Target, a response regulatory domain-containing protein from the Bacteroidota/Chlorobiota group: MSKKIKTILLVDDNDTDNFINSRIIELTEFAEEIVIKNSGKKALEFLQERLDTNANLPSLILLDINMPIVDGFVFLYEFENFPEELKQKSKIAILSSSDNESDIERIVNNEYVIKFITKPLTEESLLEVGDLLQ

Starting design, a 75-residue minibinder: MTKEDFRKEVELFLKIFKEAFDKGEVKTDKDFERYEKAFAEIVDLYAGKVGSDELKKEALDRLDKLVDELRKQLQ

Folding the sequences together gives this model.
Amino acid sequence: MSKKIKTILLVDDNDTDNFINSRIIELTEFAEEIVIKNSGKKALEFLQERLDTNANLPSLILLDINMPIVDGFVFLYEFENFPEELKQKSKIAILSSSDNESDIERIVNNEYVIKFITKPLTEESLLEVGDLLQ
Amino acid sequence: MTKEDFRKEVELFLKIFKEAFDKGEVKTDKDFERYEKAFAEIVDLYAGKVGSDELKKEALDRLDKLVDELRKQLQ
């Protein structure tokens, strides 16, 4: 619950949201390292690089579904191709302001998505996700 | 963290919010409410670290004034 994770990965193409979310994460003292990637492709490249160099993998990935929806789905699809060890260590939470239920249903059924969070990110939602990461 | 750090954080948020508005990212009541809620969260977290309800009230008052101004520009 109060345990600080090592690395959180934010996947969001919106600079304003990245600023707000990183500030809330920082002030909550939720993570030691905040990595921001502004596309699903760049996030996948980051994960592959950390895997290739045996570097620290993020315990939590916050994936913004409001960036181009295709990019979010491509990320989730390609994430499934990573080794099981990474997929067990790096959990995914969806962050969105969308209320499109059909997109939500497709995402909620993904095995590696552990939480759906409506923007804005809050200390409460971070603590709830942190409890799921045990 | 200092009271000056808190004031700088408030200034930065208000600047970022105004820039988002100018780019057309803040148009609906829902957009304004999302940013207001985010700002309140940041201010509450920061005020807890510096121990000042006065700075929190000042920051929220400043946001309220900016929101009122920006909503008028959309009319």

The site centers on a target helix that displays hydrophobic F19, I20, I24 and L27 among polar T16, D17 and R23. Beside it, a loop from K119 to T122 leads into E123. The binder covers this surface with its first two helices. Nothing here is tested at the bench: all structures and effects on binding are a model's predictions. Mutations always refer to the binder, and each design is built on the running best, initially the starting sequence.

Q: Binder K23 in helix 1 grazes target T16, and Y35 in helix 2 rests against target T16 and I20. Could you tell me whether K23R+Y35F is likely to hurt the interaction?

A: No, the predicted interaction stays about the same, and the starting design stands. The new arginine hydrogen-bonds to target T16, while F35 keeps the tyrosine's contacts, suggesting that the ring matters more than its hydroxyl.

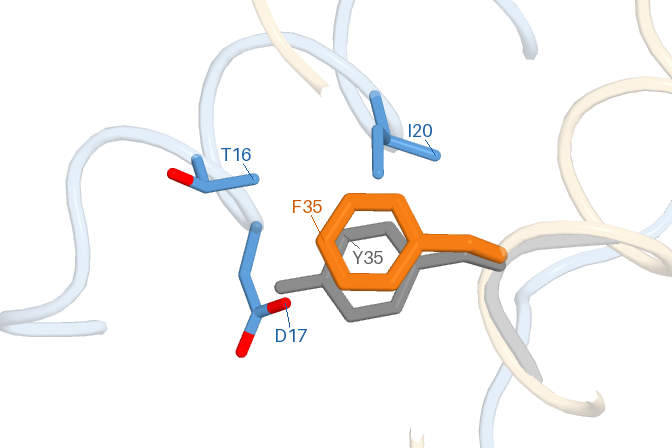
Y35F beside target T16, D17 and I20, with the old side chain gray, the new one orange and target residues blue. The close-ups each come from a single predicted structure, whose polar contacts are dashed; the text follows the consensus of the predictions, so the two can differ.

Q: In helix 2, E41 touches target I24 and T122 and hydrogen-bonds to the backbone of E123, despite their like charges. Binder I42 meets target R23 and I24, and L45 meets target I24, L27 and E123. What consequence does E41M+I42V+L45F have for binding?

A: Predicted binding becomes much weaker, with no reliable placement on the target. Methionine cannot replace the glutamate's hydrogen bond, and the other mutations reshape the surface facing I24, but their effects can't be separated.

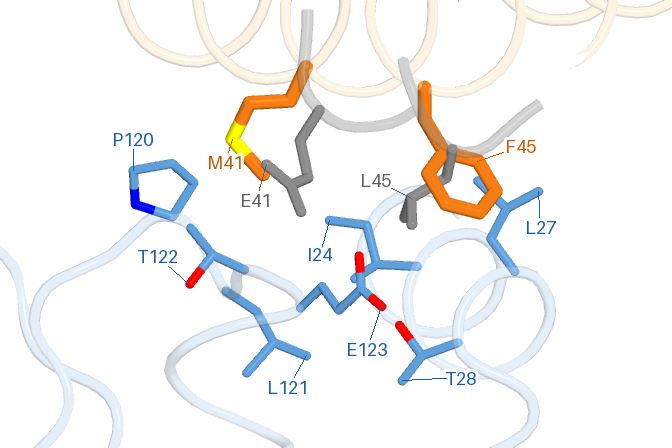
E41M and L45F near target I24, L27, T122 and E123.

Q: Binder K23 brushes target T16, while E41 and L45 both lie against target I24 and E123. Where does K23T+E41K+L45R land relative to the running best?

A: Far below it in the prediction, without a trustworthy pose. Positive charges near target E123 look attractive on paper, but they may be poor company for hydrophobic I24 and L27.

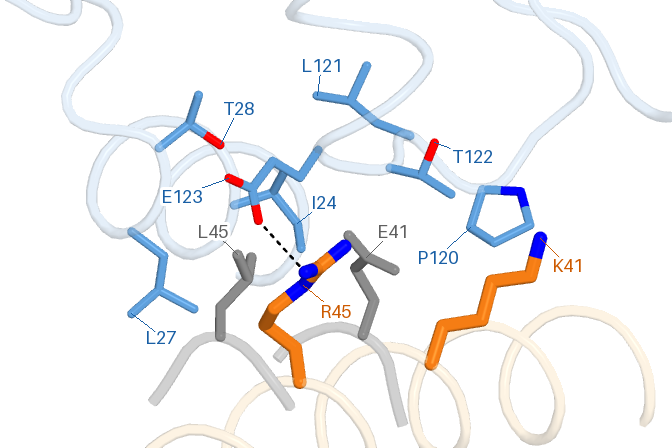
L45R and E41K near target I24, L27 and E123.

Q: Binder I16 in helix 1 contacts target T16 and F19. In helix 2, R34 forms a salt bridge with target D17 but lies against positively charged K119, and Y46 touches target L27. Should I16F+R34Y+Y46F go into the affinity-maturation round?

A: Yes; it is predicted to boost binding and becomes the running best. Y34 hydrogen-bonds to target D17 and lays its ring against I20, K119 and P120. F16 and F46 keep their predecessors' partners, though binder E25 loses a hydrogen bond to target T16. Trading charge repulsion for broader packing at 34 is a plausible reason, but all three mutations share the credit.

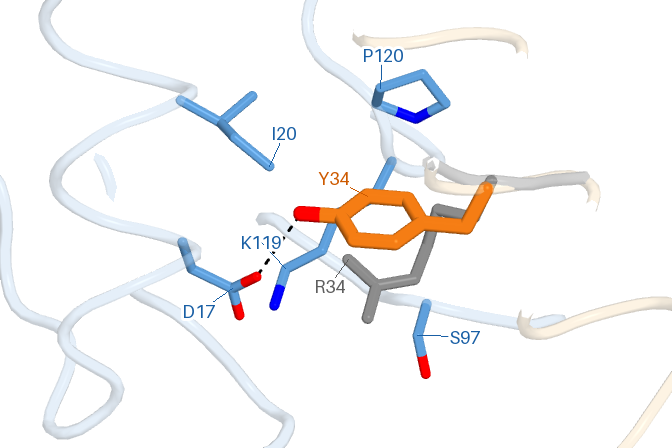
R34Y among target D17, I20, K119 and P120.

Q: Binder F13 in helix 1 covers target F19 and I20, E41 bonds to the target's E123 backbone, and F46 touches target L27. Tighter or looser binding after F13W+E41N+F46L?

A: Neither, really, says the model, so the running best stays. W13 also reaches target R23, L46 still meets L27, and N41 hydrogen-bonds to the target backbone at L121 instead. Other contacts fade, including binder L12 against target F19, so gains and losses may cancel.

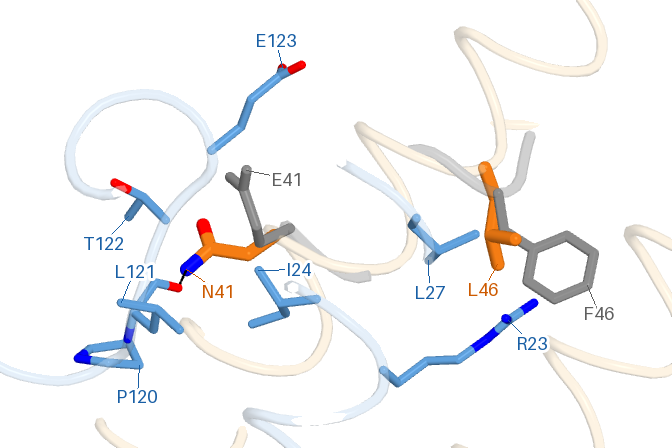
E41N and F46L near target L27, L121 and E123.

Q: Binder E9 in helix 1 forms a salt bridge with target R23, and L45 sits against target L27 and E123. Is binding preserved, improved or reduced following E9Y+L45I?

A: Sharply reduced, in the prediction, and no dependable complex emerges. Tyrosine gives up the salt bridge and isoleucine branches closer to the backbone, but this design cannot show whether either is harmful alone.

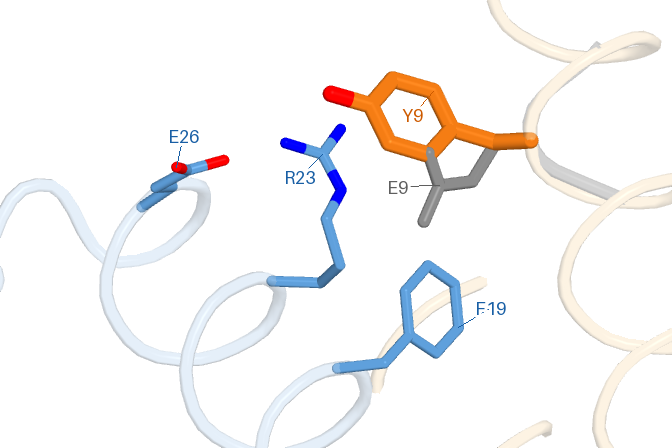
E9Y, laid onto the running best's pose, near target F19, R23 and E26.

Q: Binder A38 in helix 2 nestles against target I20 and P120, while K57 and A59 in helix 3 make no lasting target contact. Is A38G+K57N+A59G likely to hurt the interaction?

A: Yes, it likely does. G38 only skims target I20, I24 and P120. Losing the methyl group probably loosens the fit, and two new glycines may also destabilize the binder's helices.

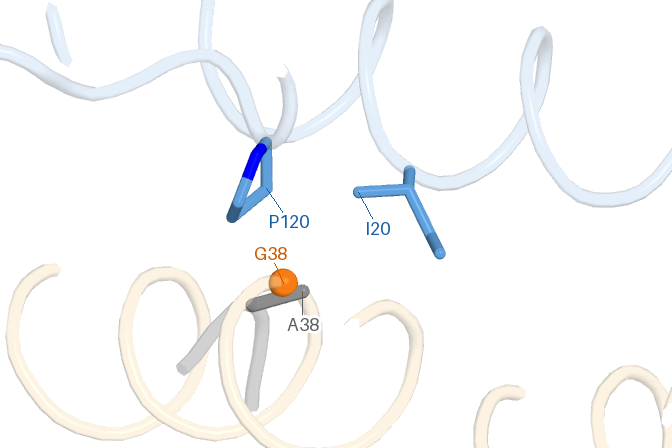
A38G facing target I20 and P120.

Q: In helix 1, E9 pairs with target R23 and L12 leans on target F19. What does E9Y+L12E do to binding?

A: Predicted binding is essentially unchanged, and the pair is not kept. Y9 lies against target R23 and L27 and hydrogen-bonds to E26. E12 still touches target F19 and takes over the salt bridge to R23. That handover may explain why E9Y is tolerated here.

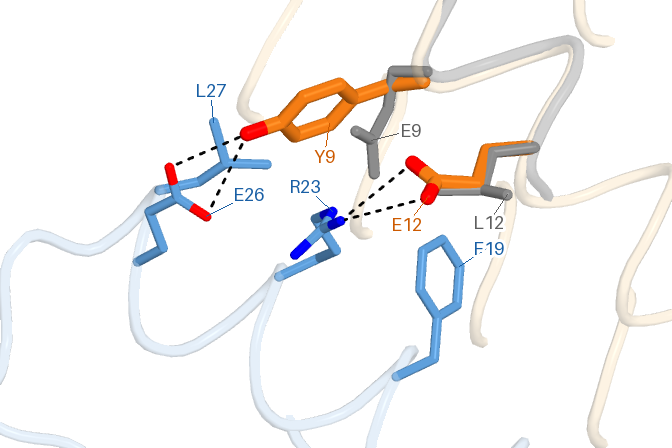
E9Y and L12E around target F19, R23, E26 and L27.

Q: Binder A20 in helix 1 just reaches target T16, and L45 contacts target L27 and E123. Where does A20L+L45V land relative to the running best?

A: Far below it; the model finds no convincing way to dock it. Valine may be too short to cover target L27, or leucine may crowd the area near T16.

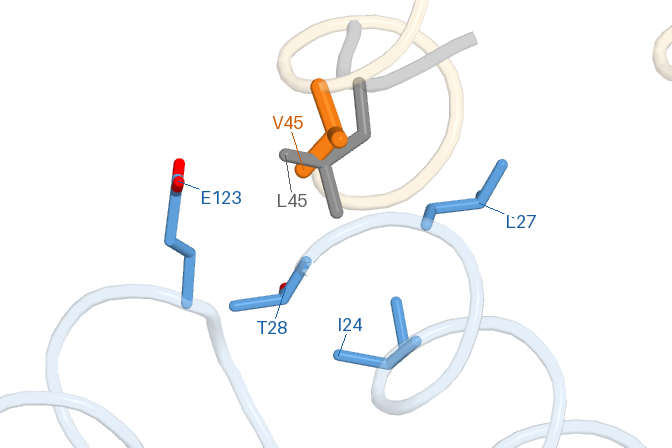
L45V near target I24, L27 and E123.

Q: Binder E9 pairs with target R23, Y34 bridges target D17, I20, K119 and P120, and F46 touches target L27. Should E9R+Y34E+F46S go into affinity maturation?

A: No; it seems to undermine predicted binding badly, leaving the pose uncertain. Charge is a likely reason, since the design puts arginine by target R23 and glutamate by target D17. It also removes two aromatic rings.

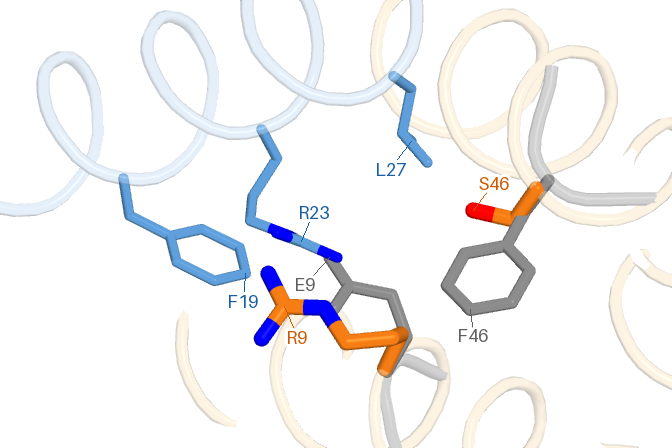
E9R and F46S, laid onto the running best's pose, near target F19, R23 and L27.

Q: Binder L12 meets target F19, Y35 meets target T16 and I20, and E41 bonds to the target's E123 backbone. Tighter or looser after L12M+Y35W+E41M?

A: Much looser, by prediction, with no settled binding position. Both designs containing E41M fare poorly, which hints that position 41 benefits from a polar tip. Bulky W35 could also be responsible.

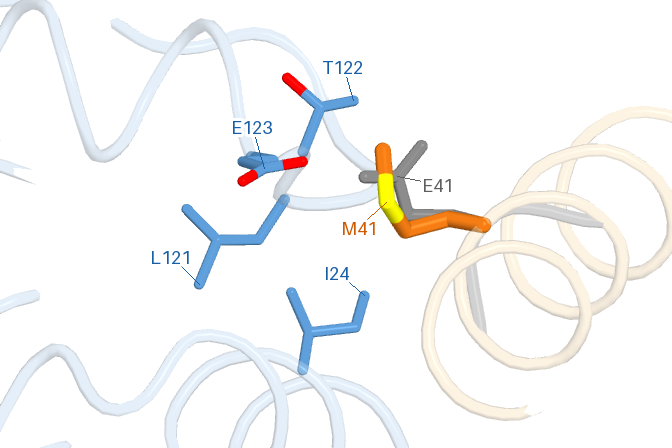
E41M near target I24, L121, T122 and E123.

Q: Binder F13 covers target F19 and I20, and I42 rests on target I24. Is binding preserved, improved or reduced following F13Y+I42T?

A: The model expects it to be greatly reduced. Y13 keeps both partners, but T42 only brushes target I24 and L27. A smaller, polar side chain over this hydrophobic patch is the likelier cause, although the added hydroxyl at 13 may contribute.

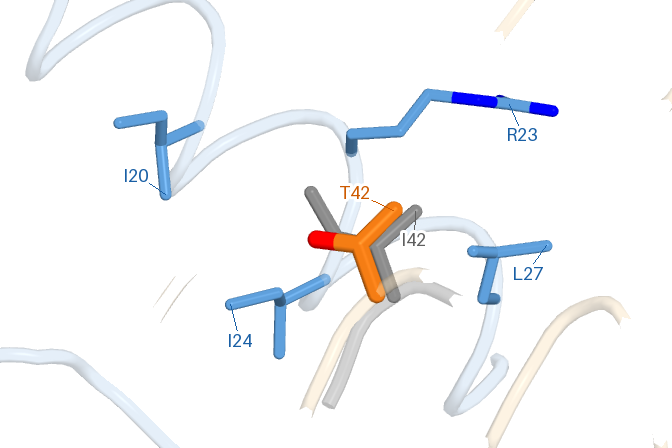
I42T facing target I20, R23, I24 and L27.

Q: In helix 2, L45 contacts target L27 and E123, and F46 also touches L27. Would you expect L45I+F46A to hurt the interaction?

A: No, it is predicted to help, and it becomes the running best. I45 keeps the leucine's partners, while A46 hardly reaches target L27. Elsewhere, binder E9 gains contact with target L27, I42 with target R23, and Y35 hydrogen-bonds to target T16, while binder M1 leaves target L27 and F13 leaves target I20. Removing the ring may let the helices settle differently. L45I fared badly alongside E9Y, so its effect appears to depend on context.

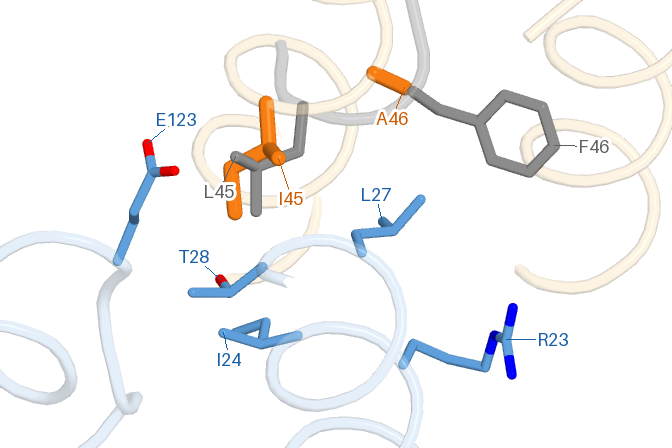
L45I and F46A near target R23, I24, L27 and E123.

Q: Binder A20 now has no consistent target contact, and Y35 touches and hydrogen-bonds to target T16. What consequence does A20M+Y35F have for binding?

A: Hardly any is predicted, so the running best holds. M20 grazes target D15 and T16, and F35 stays against T16 without the hydrogen bond. Again the hydroxyl looks dispensable.

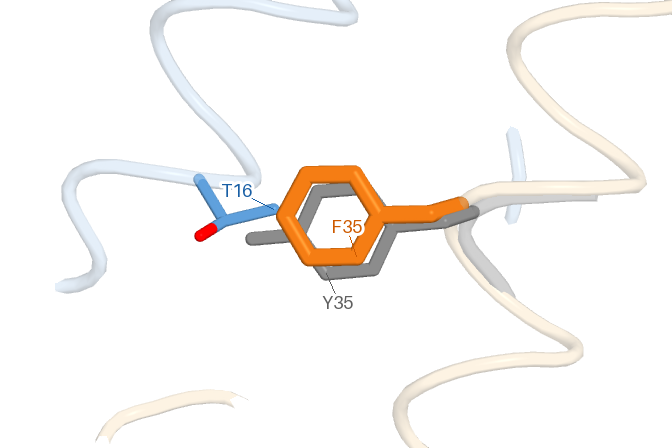
Y35F beside target T16.

Q: Binder E9 meets target R23 and L27, F16 covers target T16 and F19, and E41 bonds to the target's E123 backbone. Where does E9Y+F16T+E41T land relative to the running best?

A: Far below it, as modelled. Y9 touches target R23 and L27 and hydrogen-bonds to E26, but this time no glutamate at 12 replaces the salt bridge. The threonine at 16 keeps the same partners with less surface, and T41 touches target I24 and T122 without bonding to the backbone. These losses probably add up.

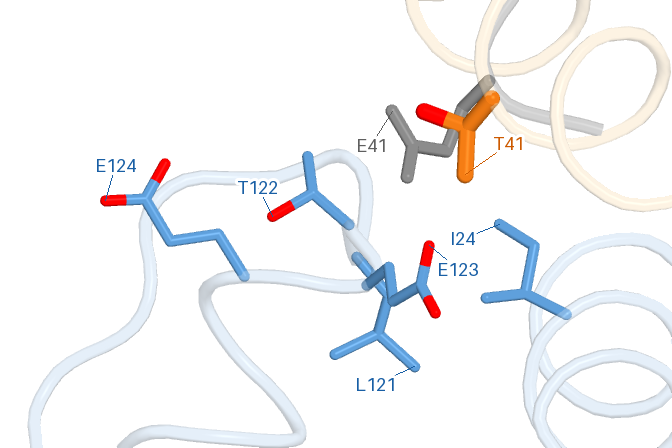
E41T near target I24, L121, T122 and E123.

Q: Binder Y34 spans target T16, D17, I20, K119 and P120. I42 covers target R23, I24 and L27, and I45 meets target L27 and E123. Should Y34D+I42G+I45L go into affinity maturation?

A: No; predicted binding suffers severely. D34 merely brushes target S97, and G42 scarcely reaches target I24 and L27. L45 restores the original residue and contacts target I24, L27 and E123, so the lost bulk at 34 and 42 is the more probable cause.

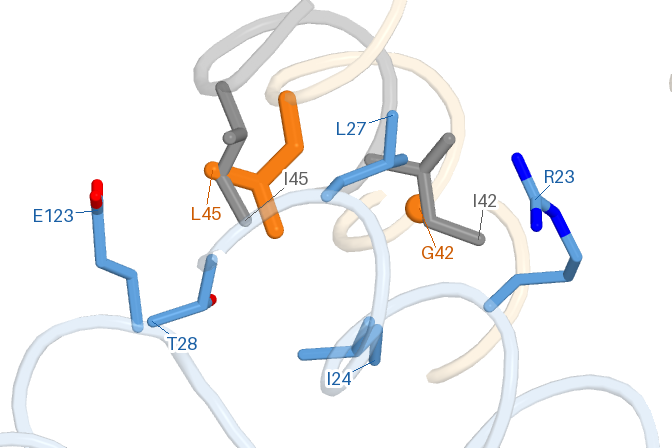
I45L and I42G near target R23, I24, L27 and E123.

The best design overall carries I16F+R34Y+L45I+Y46A. It has a confidently modelled interface and is predicted to bind far better than the start.

Final sequence: MTKEDFRKEVELFLKFFKEAFDKGEVKTDKDFEYYEKAFAEIVDIAAGKVGSDELKKEALDRLDKLVDELRKQLQ

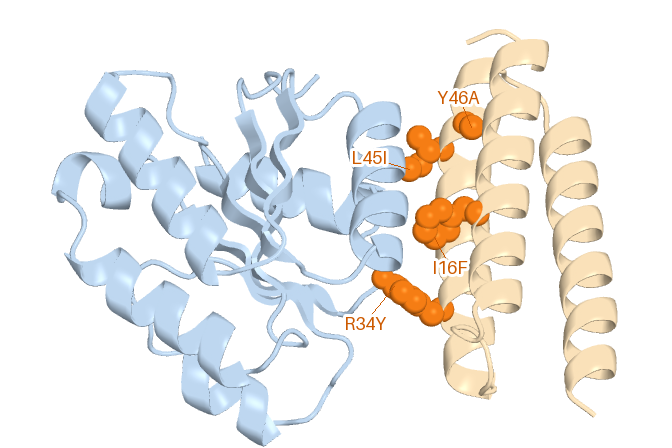
The final complex, with the target pale blue, the binder pale orange and side chains that differ from the start shown as orange spheres.

So what does this target want? Most mutations come in groups, so individual preferences remain inferences. The predictions favor hydrophobic cover along the target's helix: aromatic residues at binder positions 13 and 16 over target F19, alanine at 38 against I20, isoleucine at 42 over I24, and isoleucine or leucine at 45 against L27. Position 46 can be small, at least alongside I45, and either tyrosine or phenylalanine serves at 35.

Around that core, the predictions favor tyrosine at 34, bonding to target D17 while lying against K119 and P120. They also favor an acid at 9, or alternatively 12, for target R23, and glutamate or asparagine at 41 to reach the target's backbone around L121 to E123. Binder K49, never varied, pairs with target E29.

The things to avoid are those seen in designs with weaker predicted binding: acids at 34, smaller side chains at 42, glycine at 38, methionine, lysine or threonine at 41, and phenylalanine, arginine or valine at 45. The same goes for removing the salt bridge to target R23 without a replacement.